User: The target is an antibiotic biosynthesis monooxygenase from Actinomycetes. Its site is a patch of helix, strand and loop, and the binder is an 81-residue minibinder.

Target sequence: MSGEVRVLVHHHAEEPEEIRRAYHEVSSALAGVPGMLGNELLESVAGRPGFVVLSRWRDLRSFLAWEQGAEHRRSTAPLRPYQDRDLPVPYAIYQVSAAY

Starting binder: SILKRMAKRFKELIEEAEKDPNIKVPMSDLADAAVVYLSLRDYMTDEQLKQFKEYGFQDSKLFELFQLLYDAYQKYEKENQ

Co-folded model of the target and the binder:
């Protein structure tokens, strides 16, 4: 819990089912990534339309190691076209400060 | 722009390290480096991508990484101006 990191990547498509399909393809390939605690696809219910892929990491270094790897670029390719480029930066990284 | 501020910060860190090679890099600068890489990777040359793979986020290569990302931003800015 202490030191855990949450990475949020915002996505958008005119056809939301494309994102759901791409997410399933990417996430089914992520079994066994060191330090990945899980991930979720979040769909906006209010405000800005779109999706967030939320990944949970043991620490920042686990995420950084995965991001550096060649497997990251290849395995996330199905989702990459849907990253929300209308945002200034579609990526956000948080450290867990508290949890109950 | 957010990427411009992050790239400028990387340059500042490099300059600080020239004066004090023992400076510690805050977690926020590592996270920002990851964001800049993700944002610019499709604009990086094959040589830059090879250098990124070599350096990664290793503590011993962080300033090489910051220089690489600063250079990548400058190329991106020049080509998109």
């Amino acid at each position: 819990m202490s030191g855990e990191v949450r990475v949020l990547v915002h996505h958008h498509a005119e056809e939301p089912e494309e994102i759901r399909r791409a997410y399933h393809e990417v996430s089914s390939a992520l079994a066994g990534v060191p330090g990945m605690l899980g991930n979720e696809l979040l769909e906006s219910v209010a405000g800005r339309p779109g999706f967030v892929v939320l990944s949970r990491w043991r620490d920042l270094r686990s995420f950084l190691a995965w991001e550096q790897g060649a497997e990251h670029r290849r395995s996330t390719a199905p989702l990459r076209p849907y990253q929300d480029r209308d945002l200034p930066v579609p990526y956000a990284i948080y450290q867990v400060s508290a949890a109950y | 722009s957010i990427l411009k501020r992050m790239a400028k910060r990387f340059k500042e860190l490099i300059e600080e390290a020239e004066k004090d090679p023992n400076i510690k890099v805050p977690m926020s600068d590592l996270a920002d480096a990851a964001v800049v890489y993700l944002s610019l990777r499709d604009y990086m040359t094959d040589e830059q991508l090879k250098q990124f793979k070599e350096y990664g986020f290793q503590d011993s290569k962080l300033f090489e990484l910051f220089q690489l990302l600063y250079d990548a931003y400058q190329k991106y800015e020049k080509e998109n101006q």

How do the two meet?

Model: All structures and binding outcomes here come from computation, and none from measurement. The binder's second helix lies against target L60, L64 and E67 in a helix, and target Y91, I93 and Q95 in a strand. Its first helix reaches target V89, while its third helix and the following loop meet target Q68 and R61.

User: The first binder variant has A to L at position 34 and G to H at position 56. What happens?

Model: Binder A34, in the second helix, lightly brushes target F63, L64, E67 and I93, and binder G56, in a loop, grazes target Q68. The pair is predicted to be very harmful. No reliable pose emerges. Crowding is plausible, but neither edit can be singled out.

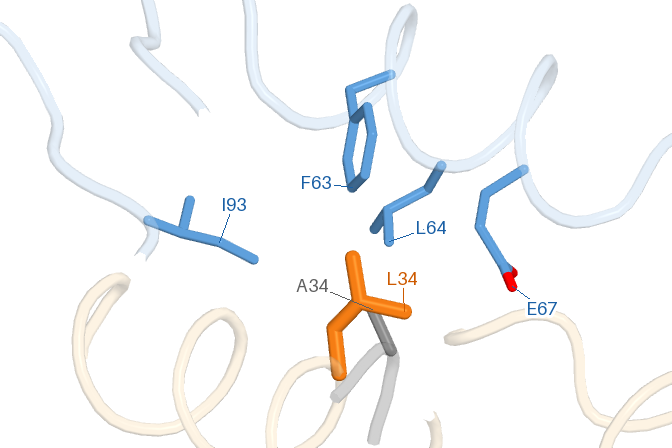
A to L at position 34 near target F63, L64, E67 and I93, with the old side chain gray, the new one orange and target residues blue. Here and below, any dashes link polar atoms that lie close in one sampled model; a bond that most other predictions lack is treated as absent in the text.

User: And A to K at position 34 alone?

Model: This replaces the same lightly touching alanine, and it is expected to reduce affinity greatly. The binder cannot be placed with confidence. A long, charged side chain probably fits poorly in this close, largely hydrophobic spot.

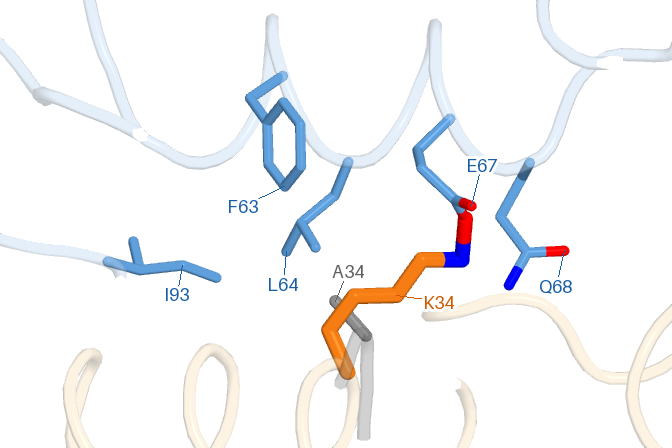
A to K at position 34, amid target F63, L64, E67, Q68 and I93.

User: What about Y to K at position 37?

Model: Binder Y37, in the second helix, rests against target E67. The variant is superior by the score and becomes the current lead. K37 forms a salt bridge with that glutamate, suggesting that an opposite charge suits it better than a ring. Elsewhere, binder F57 gains contact with target Q68, and binder R41 leaves the like charge of target R80 to lie against another arginine, target R73.

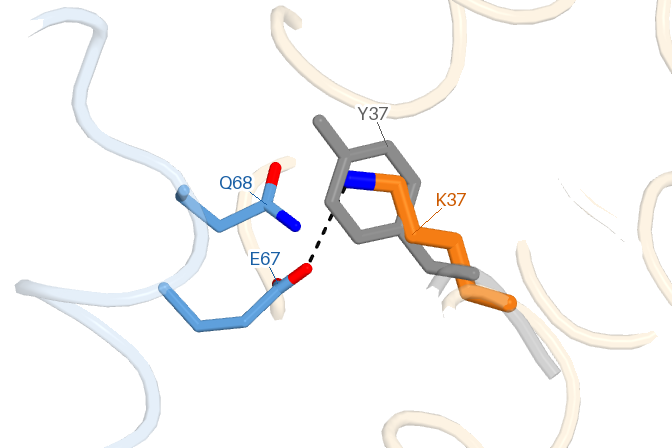
Y to K at position 37, beside target E67 and Q68.

User: With K37 kept, what do A to G at position 31 and D to E at position 59 do?

Model: Binder A31, in the second helix, sits against target L60 and I93, and the binder's loop residue D59 has a salt bridge to target R61. This variant is far inferior by the score. E59 keeps the bridge, while G31 hardly reaches its neighbors. Lost packing and glycine's weak helix preference may be responsible, though the edits are not separated.

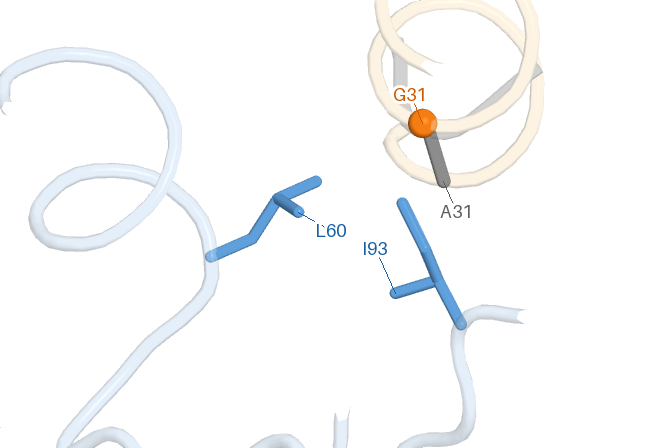
A to G at position 31, facing target L60 and I93.

User: How does S to Y at position 39 fare?

Model: Binder S39, in the second helix, just skims target V89 and Y91. The edit is predicted to be strongly harmful. There is no dependable pose, perhaps because the ring needs more room than serine leaves.

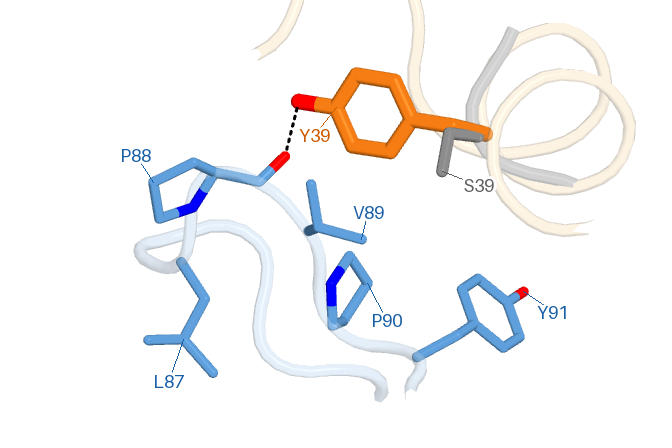
S to Y at position 39, near target V89, P90 and Y91.

User: And F to L at position 52?

Model: Binder F52, in the third helix, leans on target Q68. The edit is expected to reduce affinity. L52 only grazes the glutamine, so the smaller side chain probably lacks the ring's reach.

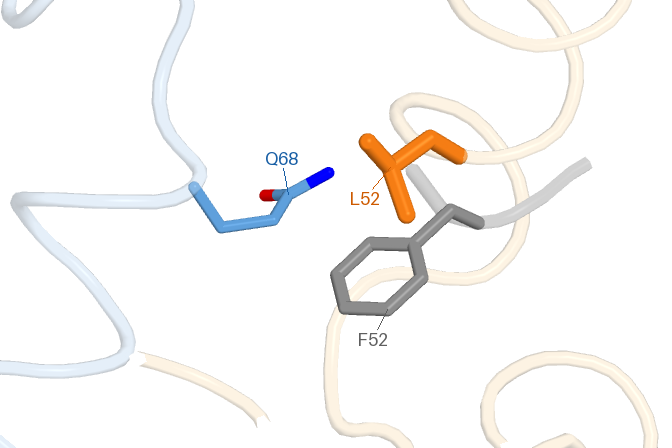
F to L at position 52, beside target Q68.

User: What about L to V at position 3 with A to M at position 31?

Model: Binder L3, in the first helix, contacts target V89, and binder A31 meets target L60 and I93. Together the edits are predicted to be very harmful, leaving no trustworthy pose. Methionine may overfill the alanine's space, but the shorter valine could also matter.

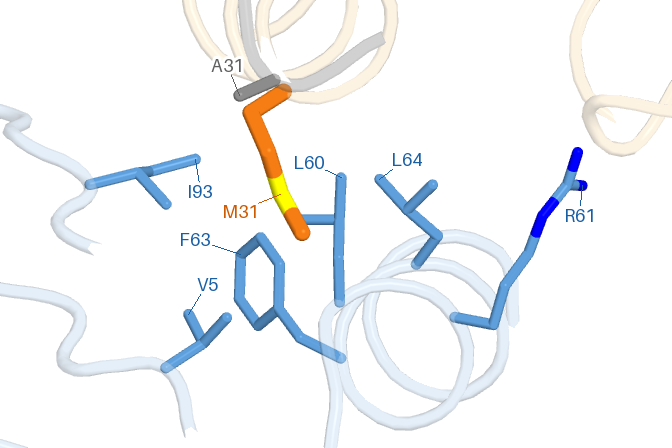
A to M at position 31, overlaid on the earlier design's pose, near target L60, F63, L64 and I93.

User: And A to W at position 31 by itself?

Model: The alanine against target L60 and I93 is now the only residue changed. The variant is far inferior by the score, and its placement is uncertain. Alongside the glycine and methionine variants, this suggests a space suited to about one methyl group.

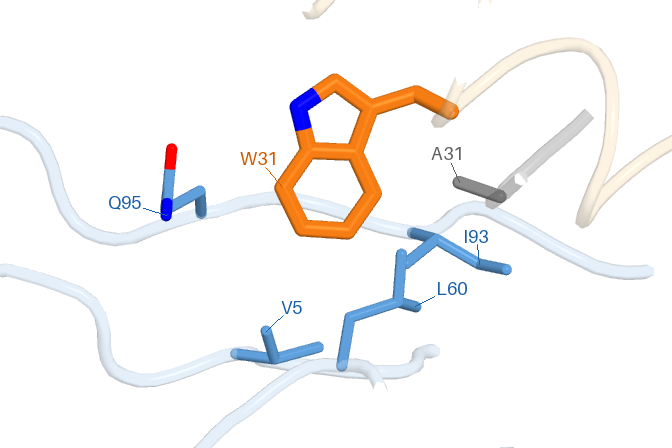
A to W at position 31, with target V5, L60, I93 and Q95.

User: What does I to F at position 2 do?

Model: Binder I2, in the first helix, lies against V89 in a target loop. The edit is expected to reduce affinity sharply. No convincing pose results, so it is only a guess that a flat ring fits this valine less well than a branched chain.

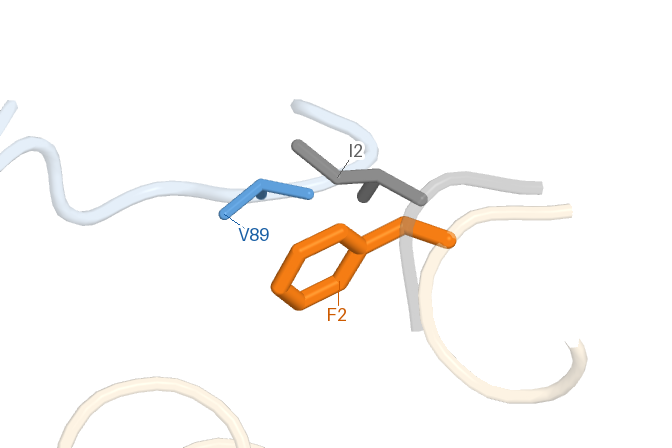
I to F at position 2, next to target V89.

User: How about L to W at position 30?

Model: In the current lead, L30 of the second helix has only glancing contact with target L60, R61 and L64. The edit is predicted to be harmful. W30 touches them just as lightly, and the salt bridge from binder D59 to target R61 disappears. The added bulk seems to disturb its surroundings without adding packing.

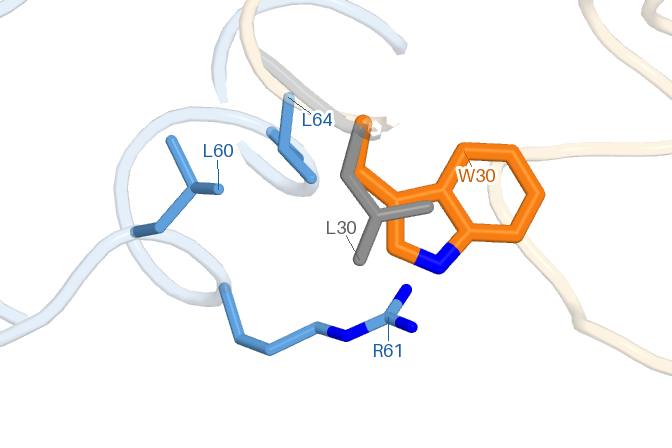
L to W at position 30, near target L60, R61 and L64.

User: And F to M at position 57?

Model: Binder F57, in a loop, packs against target L64 and Q68 and has a backbone hydrogen bond to target R61. The variant is far inferior by the score, with no reliable pose. Flexible methionine probably cannot replace the ring's broad, rigid face.

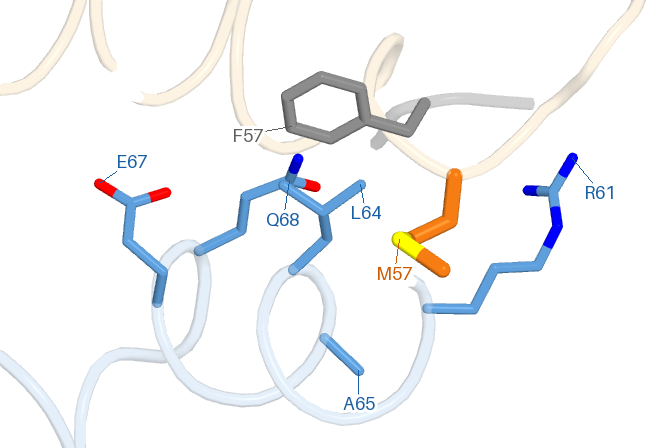
F to M at position 57, with target R61, L64 and Q68.

User: What of R to A at position 41 with F to N at position 57?

Model: The binder's loop residue R41 lies against target R73 despite their like charges, and binder F57 covers target L64 and Q68. The pair is expected to reduce affinity greatly. The binder has no clear placement. Losing the ring is a plausible cause, given the methionine variant, but the alanine's share is unknown.

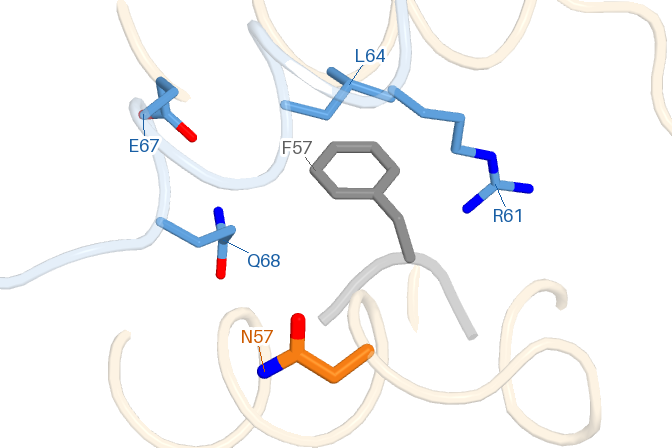
F to N at position 57, overlaid on the earlier design's pose, near target R61, L64 and Q68.

User: And L to I at position 3 with G to I at position 56?

Model: Binder L3 rests on target V89, and binder G56 brushes target Q68. This combination is predicted to be very harmful, and it yields no dependable pose. The loop may need glycine's flexibility, or the first helix leucine's shape, but no variant isolates either.

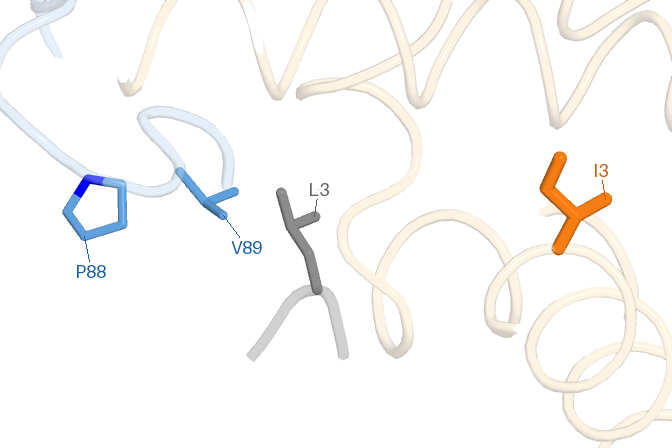
L to I at position 3, overlaid on the earlier design's pose, beside target P88 and V89.

User: What about F to Y at position 57?

Model: The binder's phenylalanine lies across target L64 and Q68. The edit is expected to enhance affinity, and this variant becomes the current lead. Y57 keeps that packing and the backbone hydrogen bond to target R61. The ring likely preserves the fit, but the contacts do not explain the gain.

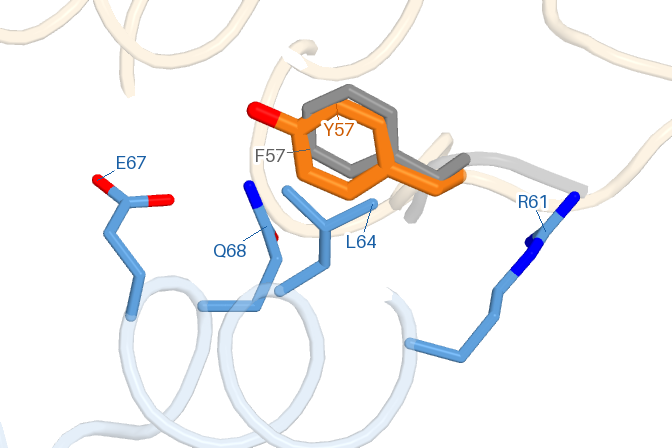
F to Y at position 57, with target R61, L64, E67 and Q68.

User: With K37 and Y57 in place, how does L to Y at position 38 do?

Model: Binder L38, in the second helix, nestles against target E67 and Y91, with a backbone hydrogen bond to the latter. The variant is far inferior by the score and cannot be placed reliably. Tyrosine may be too long and rigid for the space between the target's helix and strand.

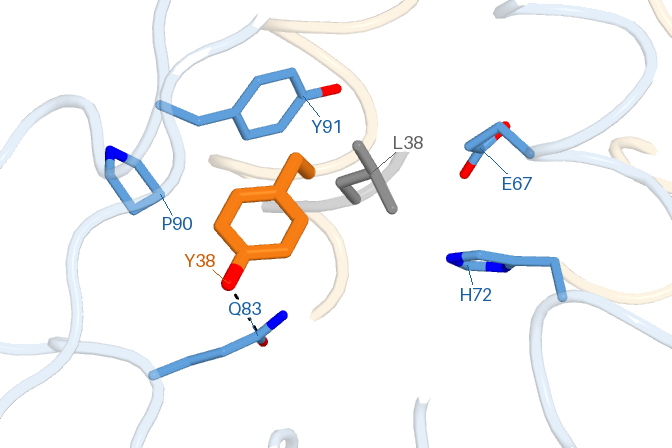
L to Y at position 38, amid target E67, H72 and Y91.

User: And L to Q at position 30?

Model: In the current lead, L30 presses on target L64. The edit is predicted to be strongly harmful. Q30 merely grazes target R61 and L64. Binder M27 also loses its packing with target Q95, binder A31 its packing with target I93, and binder D59 its bridge to target R61. Leucine's hydrophobic contact apparently helps seat this whole stretch.

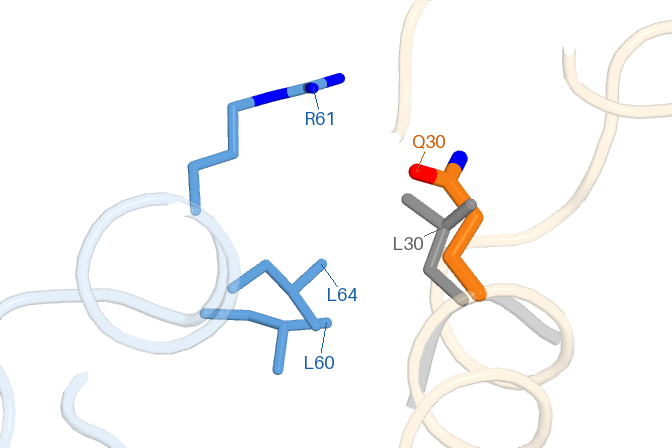
L to Q at position 30, near target L60, R61 and L64.

User: What does Y to W at position 57 do?

Model: Binder Y57 contacts target R61, L64 and Q68. The edit is predicted to be harmless, with about the same result, so the current lead keeps tyrosine. W57 retains those contacts and adds a hydrogen bond to the backbone of target L64, while binder A31 loses its packing with target L60. The gain and loss may cancel.

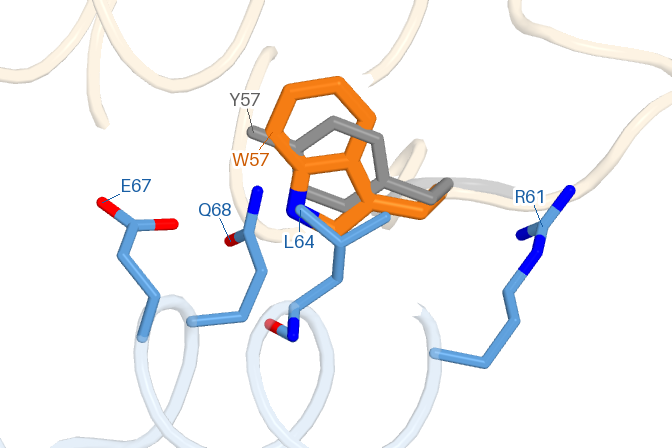
Y to W at position 57, with target R61, L64, E67 and Q68.

User: How about V to I at position 35 with D to E at position 46?

Model: Binder V35, in the second helix, sits on target I93, while binder D46, in the third, has no consistent target contact. The pair is predicted to be helpful, and both edits enter the current lead. I35 still meets target I93, and E46 still lacks a steady partner. Isoleucine might fill the contact better, or both residues might favor their helices, so neither gets sole credit.

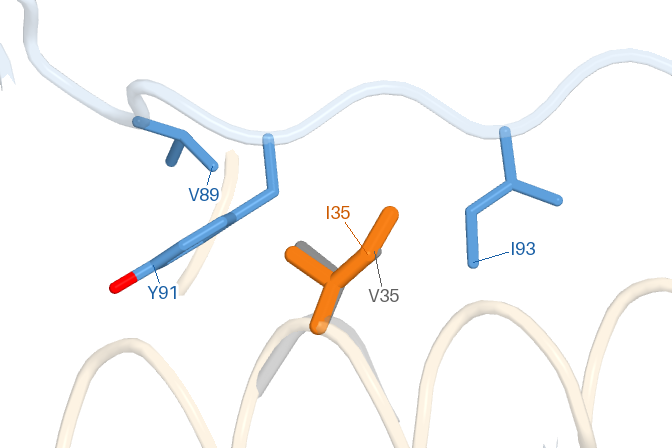
V to I at position 35, facing target V89, Y91 and I93.

User: And L to F at position 38 with Y to I at position 57?

Model: Binder L38 packs against target E67 and Y91, and binder Y57 against target L64 and Q68. The variant is expected to reduce affinity greatly, and no trustworthy pose emerges. Adding a ring at 38 and removing one at 57 both echo earlier setbacks, so either could contribute.

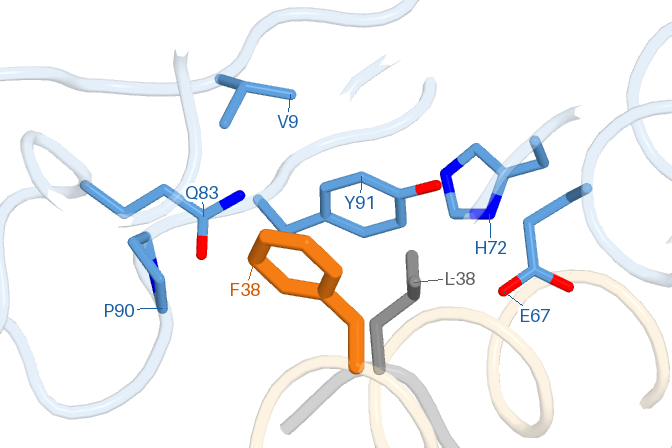
L to F at position 38, amid target E67, H72 and Y91.

User: Which design is best overall?

Model: It carries V to I at position 35, Y to K at position 37, D to E at position 46 and F to Y at position 57. It is far superior to the start by the score, with a confidently predicted interface.

Final binder: SILKRMAKRFKELIEEAEKDPNIKVPMSDLADAAIVKLSLRDYMTEEQLKQFKEYGYQDSKLFELFQLLYDAYQKYEKENQ

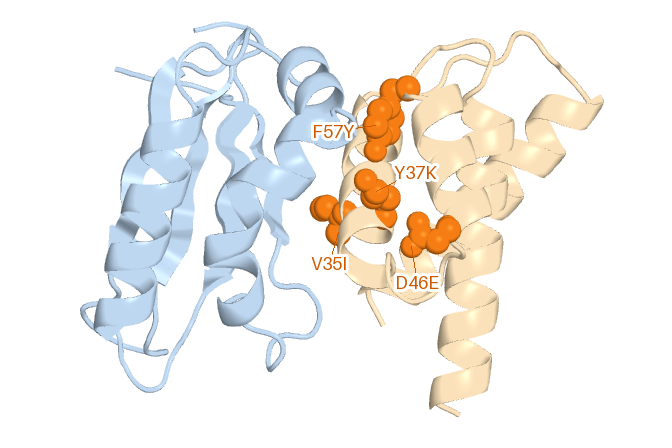
The final complex, with the target pale blue, the binder pale orange and side chains that differ from the start as orange spheres.

User: What does this target want from a binder?

Model: The predictions favor a closely fitted, mostly hydrophobic second helix. Binder M27, L30, A31, I35 and L38 cover target L60, L64, Y91, I93 and Q95, and a positive lysine at 37 pairs with target E67. They also favor aromatic rings near target Q68: phenylalanine at 52, and tyrosine or tryptophan at 57. Binder D59 supplies a negative charge for target R61, and aliphatic side chains in the first helix meet target V89.

The predictions disfavor large side chains at binder positions 31, 34 and 39, rings at 2 and 38, tryptophan or glutamine at 30, and loss of the ring at 52 or 57. Keeping binder L3 and G56 and avoiding glycine at 31 also look prudent, although that evidence comes only from paired edits.